Engineer: The target is the arsenate reductase ArsC from a Blastocatellia bacterium, possibly just one domain. The binder is a nanobody, numbered sequentially rather than by an antibody scheme.

Target: MMKTILFACVENACRSPMAEAWARYLGGERVSAWSAGSHPSAEVNPQARLVMRERGIELADATPKRFEALPELTWDVVVTMGCGDECPWIPARRHVAWGIPDPKGQSLEVFRQVRGEIERRARELLKTLDST

Starting binder: QVQLQESGGGLVQPGGSLRLSCAASGLSISDYVMSWYRQAPGKERELVATTLEDGDDPQYADSVKGRFTISRDNAKNTVSLQMNSLKPEDTAVYYCNLLYYEDEKLYDYWGQGTQVTVSS

Predicted starting complex, target first:
């Protein structure tokens, strides 16, 4: 049974697009992954695109978007990624907060570190979904 | 002006090998991420292999792991893809890609592609 996951951050340009892509890559057809932001940027951050390509994962067509652009679903999981009070409450079976620092404006090495932490947490999250 | 030129494609039987080469001009590849992509008829273009600027940690699509090897020769300004144990599903146009970030912009350059056909 396919599980629906929403990743949310402020700009939908760094952390949440990477998380969406990791969840889709790791979960395959078992996961429907989405992302959105409270104040979306015009495009996905180029450094996020670059570091994900280093792991063979493509972000090329991702477009930052507001929560209102999402389909009306009952989400299995909503993961917030450092947006605090700026992200709206979205109905879901589970809510998870990932305390992952915003890499925007930082070095490529910081982006690689954030990429790795997101992968680790996505793997852990997906394991919990297999039992339901 | 940056240009990428692929070569080494052709017709090969299943189980065979080919070595693709990508020659870059207009810049040195030593500091940039280099990749091979492929596109089969009716399918989306997919990443096959990536080599980082240091060359120490190449990445591969699951479908080619253990069979394909990406390598770079910074002195010749080339990146290569050694393809072993070829299968019919490897049939595609293979593209060389150079990607880098500079001055808050992402630069993305593609070659014209080289055809690989794996068939009896």
């Amino acid at each position: 049974m396919m599980k629906t996951i929403l990743f949310a951050c402020v700009e939908n340009a760094c952390r949440s697009p990477m998380a969406e892509a990791w969840a889709r890559y790791l979960g395959g057809e078992r996961v429907s992954a989405w992302s959105a932001g409270s104040h979306p940027s015009a495009e996905v951050n180029p450094q996020a695109r670059l570091v994900m390509r280093e792991r063979g994962i493509e972000l090329a067509d991702a477009t930052p978007k507001r929560f209102e652009a999402l389909p009306e679903l009952t989400w299995d999981v909503v993961v917030t990624m450092g947006c605090g009070d700026e992200c709206p409450w979205i109905p879901a079976r589970r809510h998870v907060a990932w305390g992952i620092p915003d890499p925007k404006g930082q070095s490529l090495e910081v982006f690689r570190q954030v990429r790795g932490e997101i992968e680790r947490r996505a793997r852990e999250l997906l394991k919990t979904l297999d039992s339901t | 002006q940056v240009q990428l030129q692929e070569s080494g494609g052709g017709l090969v039987q299943p189980g065979g090998s080919l070595r693709l080469s990508c020659a870059a001009s207009g810049l040195s590849i030593s500091d940039y991420v280099m990749s091979w992509y492929r596109q089969a008829p009716g399918k989306e273009r997919e990443l096959v292999a990536t080599t980082l600027e240091d060359g120490d940690d190449p990445q591969y699509a699951d479908s080619v792991k253990g069979r394909f090897t990406i390598s770079r020769d910074n002195a010749k300004n080339t990146v290569s893809l050694q393809m072993n144990s070829l299968k019919p599903e490897d049939t595609a146009v293979y593209y060389c890609n150079l990607l880098y970030y500079e001055d808050e912009k992402l630069y993305d350059y593609w070659g014209q592609g080289t055809q690989v056909t794996v068939s009896s």

Where does it sit?

Analyst: Mainly against the target's helix from Pro46 to Arg55 and the loop that follows. Every structure and binding effect here is computed, not measured. Each variant is compared with the parent sequence, the best design so far.

Engineer: The binder's Glu53, in CDR2, forms a salt bridge with target Arg112 but lies near target Glu54. Is Glu53Pro likely to strengthen binding?

Analyst: Yes, the predictions say so, and it is kept. Proline makes no steady contact, while binder Tyr37, Gln59 and Tyr101 gain packing on target Arg53, Gly56 and Leu108, respectively, and Tyr101 leaves Pro46. Relieving repulsion between the glutamates may outweigh the lost bridge.

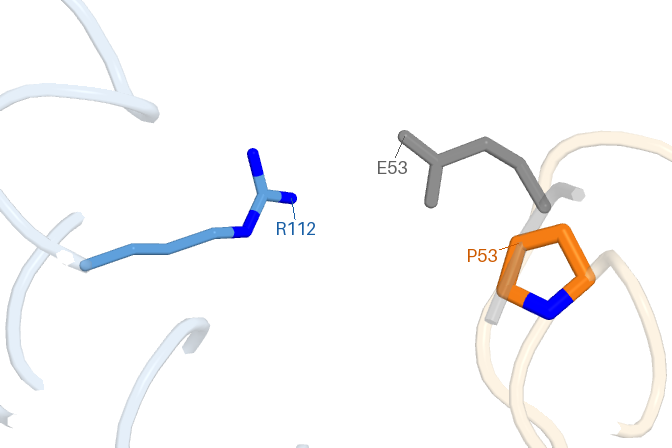
Glu53Pro with target Arg112, showing the old side chain in gray, the new in orange and the target in blue. The close-ups each come from a single predicted structure, whose polar contacts are dashed; the text goes by what most predictions agree on, which may be fewer bonds.

Engineer: Asp108, in CDR3, forms salt bridges with target Arg49 and Arg53. What would you expect from Asp108Ser?

Analyst: Expect much weaker binding. No reliable placement emerges, probably because short, neutral serine cannot balance the arginines' charge.

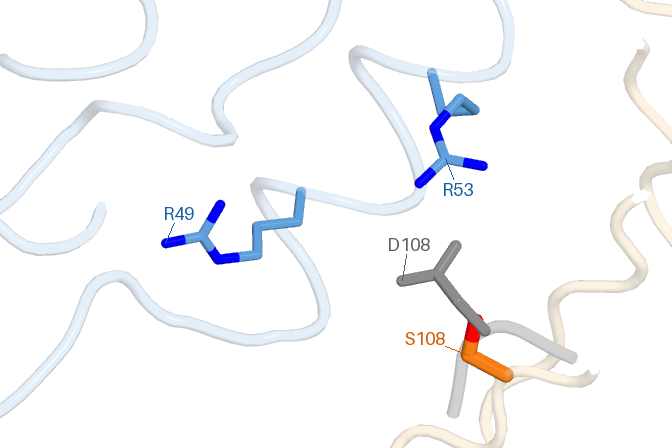
Asp108Ser with target Arg49 and Arg53.

Engineer: Leu52, in CDR2, rests against target Glu54, while Glu102, in CDR3, has no lasting contact. Is Leu52Ile with Glu102Ser a downgrade?

Analyst: No, a predicted upgrade, and both enter the parent sequence. Isoleucine still meets Glu54 and serine stays free, so the contacts neither explain the gain nor show which change matters.

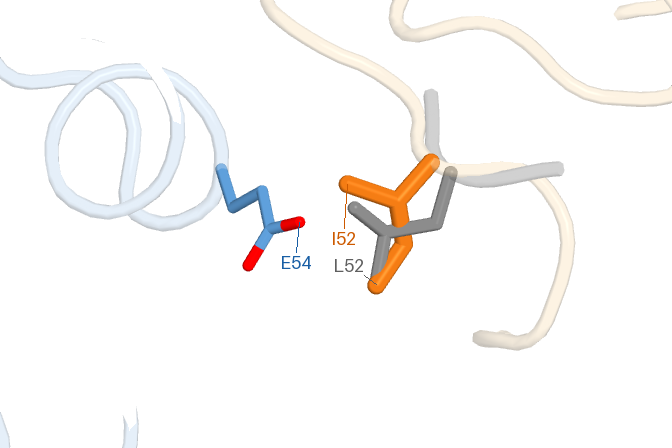
Leu52Ile with target Glu54.

Engineer: Leu99, in CDR3, lies against target Leu50 and Arg53. Is Leu99Phe likely to hurt the interaction?

Analyst: Yes, it likely hurts badly. The binder's position becomes uncertain, suggesting that a rigid ring does not fit where leucine does.

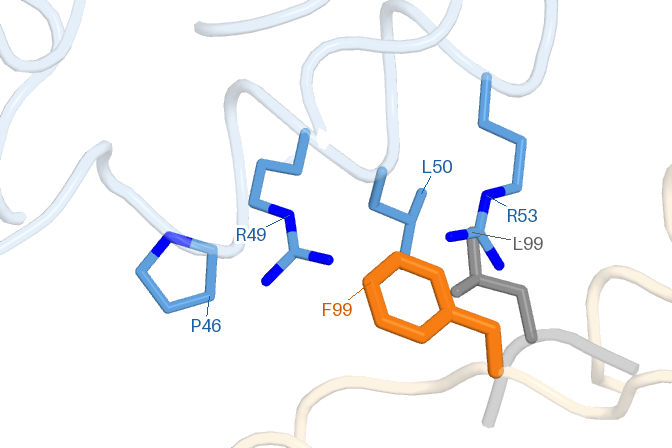
Leu99Phe with target Pro46, Arg49, Leu50 and Arg53.

Engineer: Leu106, also in CDR3, covers target Pro46, Arg49 and Leu50. Would Leu106Ile make binding worse or better?

Analyst: Worse, as modelled. Isoleucine touches the same residues, so the contact list offers no explanation. Branching nearer the backbone may fit less well.

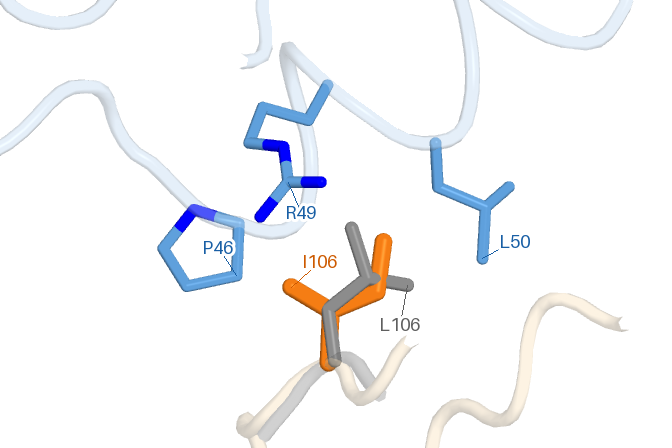
Leu106Ile with target Pro46, Arg49 and Leu50.

Engineer: Back to Asp108 and its bridges to target Arg49 and Arg53. Is Asp108Asn likely to strengthen binding?

Analyst: No, it probably weakens it greatly. Asparagine holds no steady contact, and binder Tyr101 and Leu106 lose target Leu50, though Tyr101 regains Pro46. Asparagine is about aspartate's size, so this result and serine's point to the negative charge.

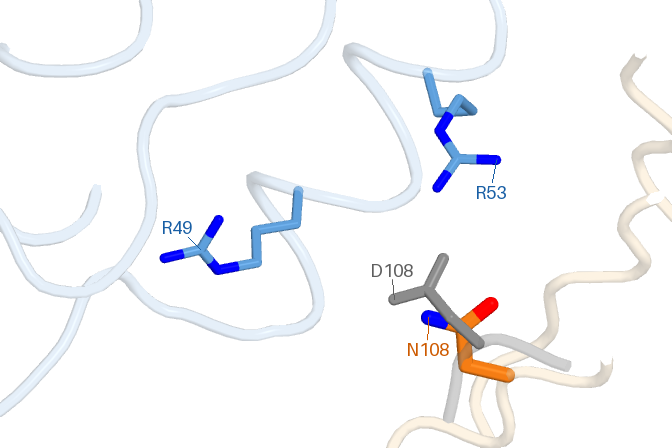
Asp108Asn with target Arg49 and Arg53.

Engineer: Ser35, in CDR1, grazes target Arg53, and Asn97, in CDR3, hydrogen-bonds to it. What would you expect from Ser35Val with Asn97Asp?

Analyst: Expect far weaker binding. Aspartate forms a salt bridge with Arg53, but valine makes no lasting contact. Binder Thr50 gains target Glu54, and Gln59 loses Gly56. Burying a charge or losing serine's hydroxyl could be costly, but the changes cannot be separated.

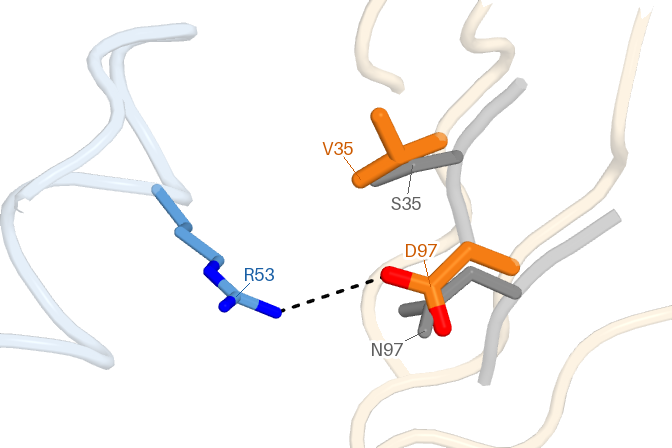
Ser35Val and Asn97Asp with target Arg53.

Engineer: Ser35 still only brushes target Arg53, and Asp57, in CDR2, has no steady partner. Is Ser35Tyr with Asp57Glu a downgrade?

Analyst: Yes, a large predicted downgrade, with no dependable docking arrangement. Tyrosine may crowd Arg53, though Asp57Glu could contribute.

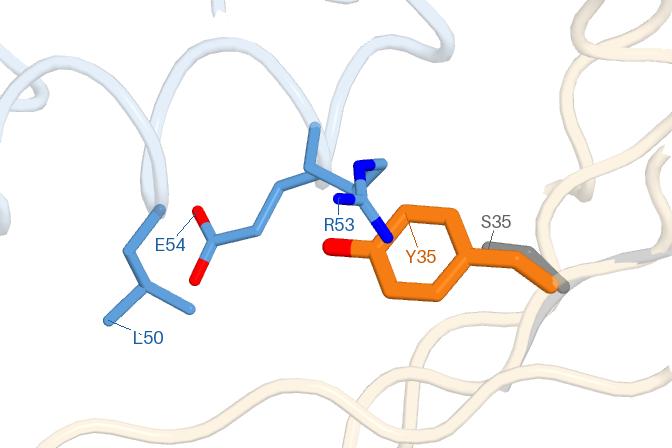
Ser35Tyr, laid onto the parent's pose, with target Leu50, Arg53 and Glu54.

Engineer: Is replacing Leu106, which sits on target Pro46, Arg49 and Leu50, likely to hurt if the change is Leu106Tyr?

Analyst: Yes, the expected damage is severe. Tyrosine keeps Pro46 and Leu50 but trades Arg49 for Gln47, which binder Tyr101 loses. The ring may intrude on its neighbour's space.

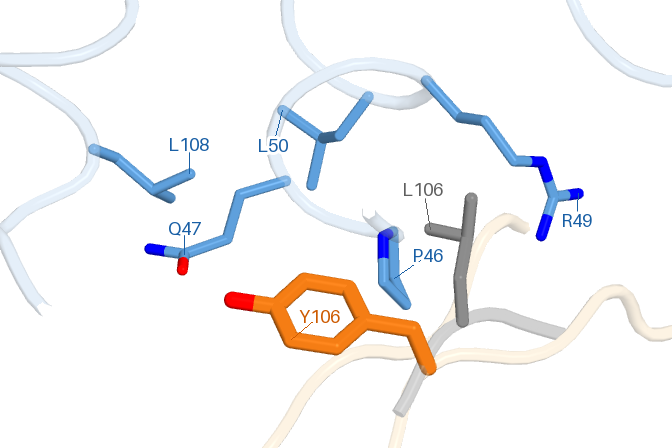
Leu106Tyr with target Pro46, Gln47, Arg49, Leu50 and Leu108.

Engineer: Ile52 contacts target Glu54, and Tyr101, in CDR3, contacts target Gln47, Leu50 and Leu108. Would Ile52Leu with Tyr101Phe be worse or better?

Analyst: Much worse, by prediction. Both keep their partners, leaving the drop unexplained. Tyrosine's hydroxyl may matter, but so may the return to leucine.

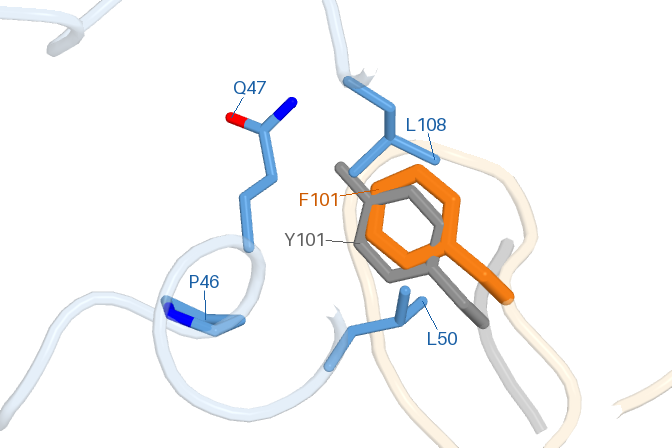
Tyr101Phe with target Pro46, Gln47, Leu50 and Leu108.

Engineer: The binder's Thr50, in CDR2, lightly touches target Arg53, Glu54 and Gly56. Is Thr50Arg likely to strengthen binding?

Analyst: No, it probably weakens it sharply. The model cannot place the binder with confidence. A long, charged side chain may lack room here.

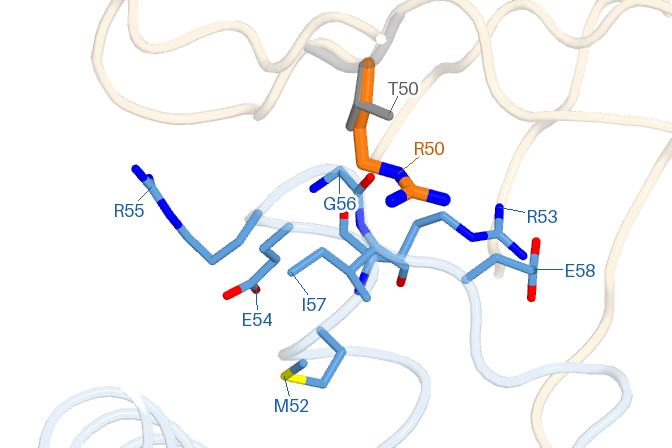
Thr50Arg, laid onto the parent's pose, with target Met52 through Glu58.

Engineer: Ile52 leans on target Glu54. What would you expect from Ile52Val?

Analyst: Expect roughly unchanged binding, so isoleucine stays. Valine also reaches Glu54, suggesting that isoleucine's extra carbon adds little.

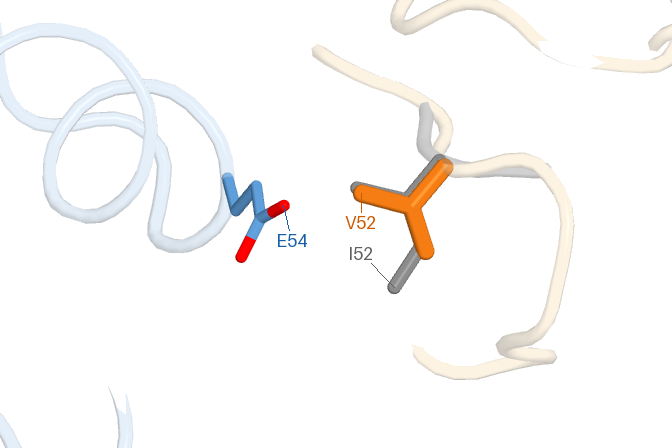
Ile52Val with target Glu54.

Engineer: Take Thr50 again, skimming target Arg53, Glu54 and Gly56. Is Thr50Glu a downgrade?

Analyst: Yes, a steep one in the predictions, again without a trustworthy placement. Since both charges fare poorly, the trouble is probably length or charge burial, regardless of sign.

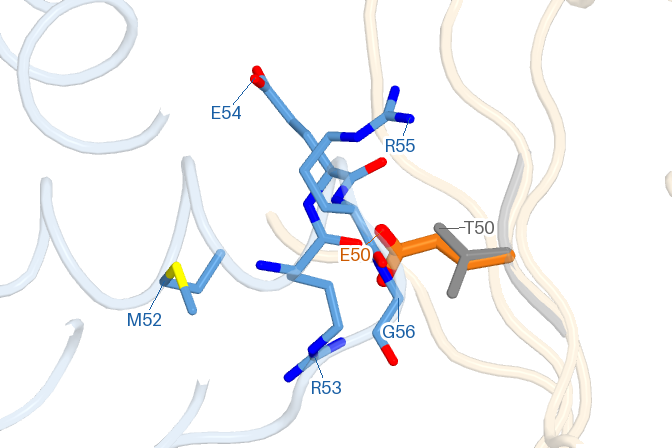
Thr50Glu, laid onto the parent's pose, with target Met52 through Gly56.

Engineer: With Leu106 nestled against target Pro46, Arg49 and Leu50, is Leu106Trp likely to hurt?

Analyst: Yes, it likely hurts a great deal, and no convincing complex forms. Together with isoleucine and tyrosine, this suggests that the spot needs leucine's shape, beyond mere hydrophobicity.

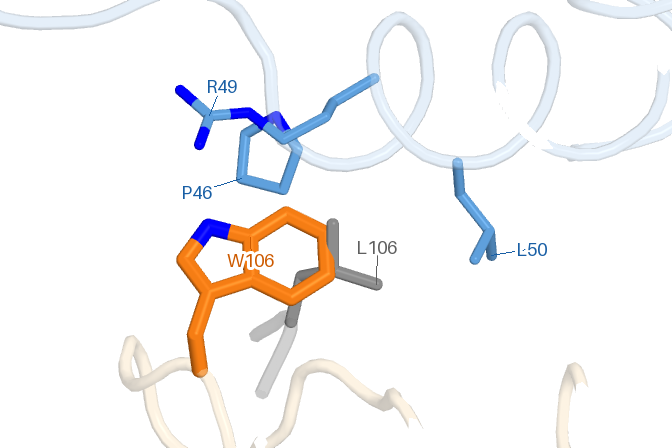
Leu106Trp with target Pro46, Arg49 and Leu50.

Engineer: Met34, in CDR1, has no steady target contact. Would Met34Val make binding worse or better?

Analyst: Better, as computed, and it joins the parent sequence. Valine makes no contact either, but binder Ser35 now hydrogen-bonds to target Arg53, Thr50 packs against that arginine, and Tyr101 regains Pro46. Meanwhile Tyr101 and Leu106 lose target Leu50, and Asp108 bridges only to Arg49. This position usually faces the nanobody's core, so valine may act by repositioning its neighbours.

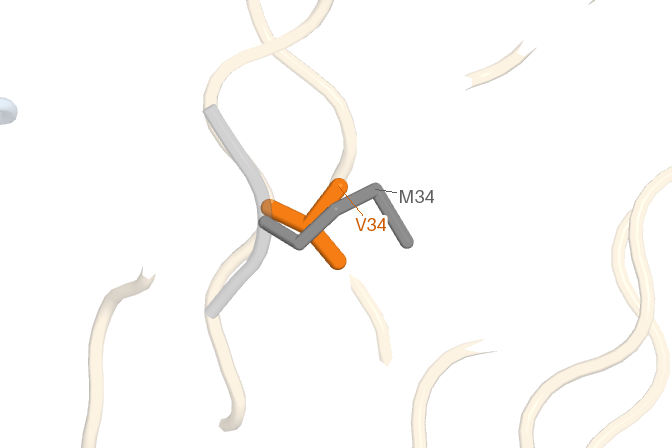
Met34Val, with no target residue close enough to draw.

Engineer: Tyr101 now lies on target Pro46, Gln47 and Leu108. Is Tyr101Arg likely to strengthen binding?

Analyst: No, it probably weakens it considerably. The binder shifts, and arginine packs against target Tyr25 and hydrogen-bonds to the backbone of Tyr25 and Leu26. Binder Tyr37, Gln59 and Leu99 lose their packing on target Glu58, Gly56 and Leu50, respectively. A flexible, charged chain seems a poor substitute for tyrosine on its largely nonpolar patch.

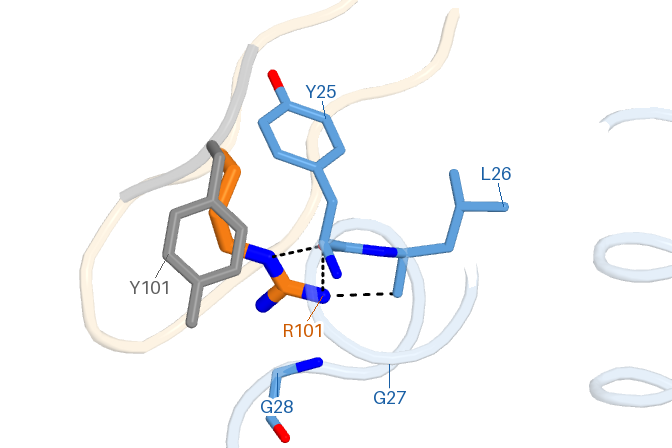
Tyr101Arg, with the old binder laid onto the new pose, beside target Tyr25, Leu26, Gly27 and Gly28.

Engineer: Lys105, in CDR3, makes no lasting target contact. What would you expect from Lys105Arg?

Analyst: Expect about the same binding, so lysine stays. Arginine keeps the charge and likewise finds no partner, which probably explains why.

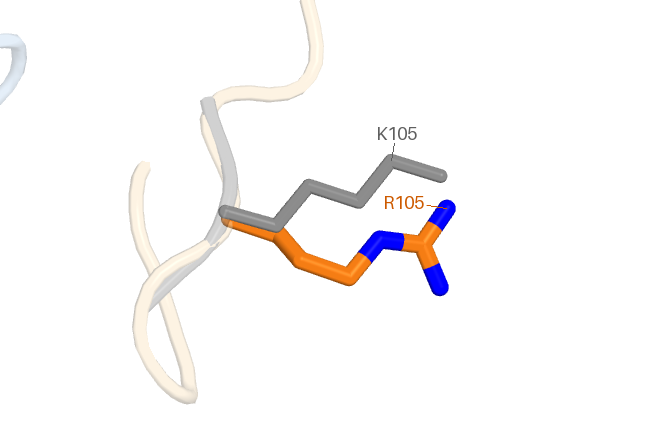
Lys105Arg, with no target residue close enough to draw.

Engineer: Which design comes out best?

Analyst: The one carrying Met34Val, Leu52Ile, Glu53Pro and Glu102Ser. It is predicted to bind far better than the start, with a confidently modelled interface.

Final binder: QVQLQESGGGLVQPGGSLRLSCAASGLSISDYVVSWYRQAPGKERELVATTIPDGDDPQYADSVKGRFTISRDNAKNTVSLQMNSLKPEDTAVYYCNLLYYSDEKLYDYWGQGTQVTVSS

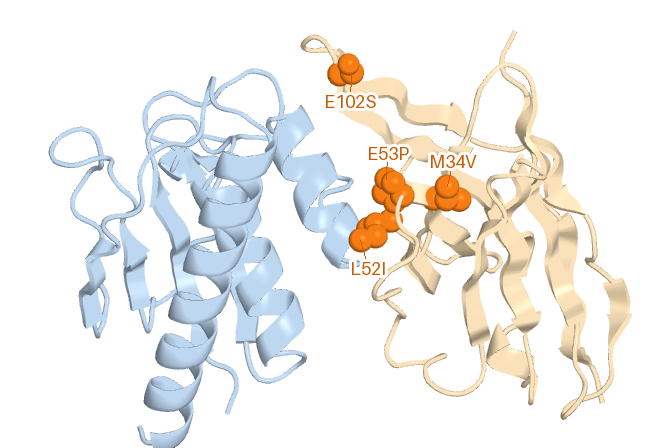
The final complex, with the target pale blue, the binder pale orange and the changed side chains as orange spheres.

Engineer: What does this target want from a binder?

Analyst: The predictions favor a close fit around target Arg53, with hydrogen bonds from binder Ser35, Tyr37 and Asn97 and packing from Val33, Leu47, Thr50 and Leu99. Binder Leu47, Gln59 and Tyr37 also cover the following loop. In CDR3, they favor a negative charge at 108 for target Arg49, leucines at 99 and 106 against the helix, and tyrosine at 101 over target Pro46, Gln47 and Leu108. Binder position 52 takes isoleucine or valine against target Glu54, proline beats glutamate at 53, and valine at 34 seems to help indirectly.

They argue against aromatic rings at binder positions 99 and 106, long charged side chains at 50, arginine at 101 and a neutral residue at 108. Replacing Ser35 also looks risky, though that evidence comes only from paired changes.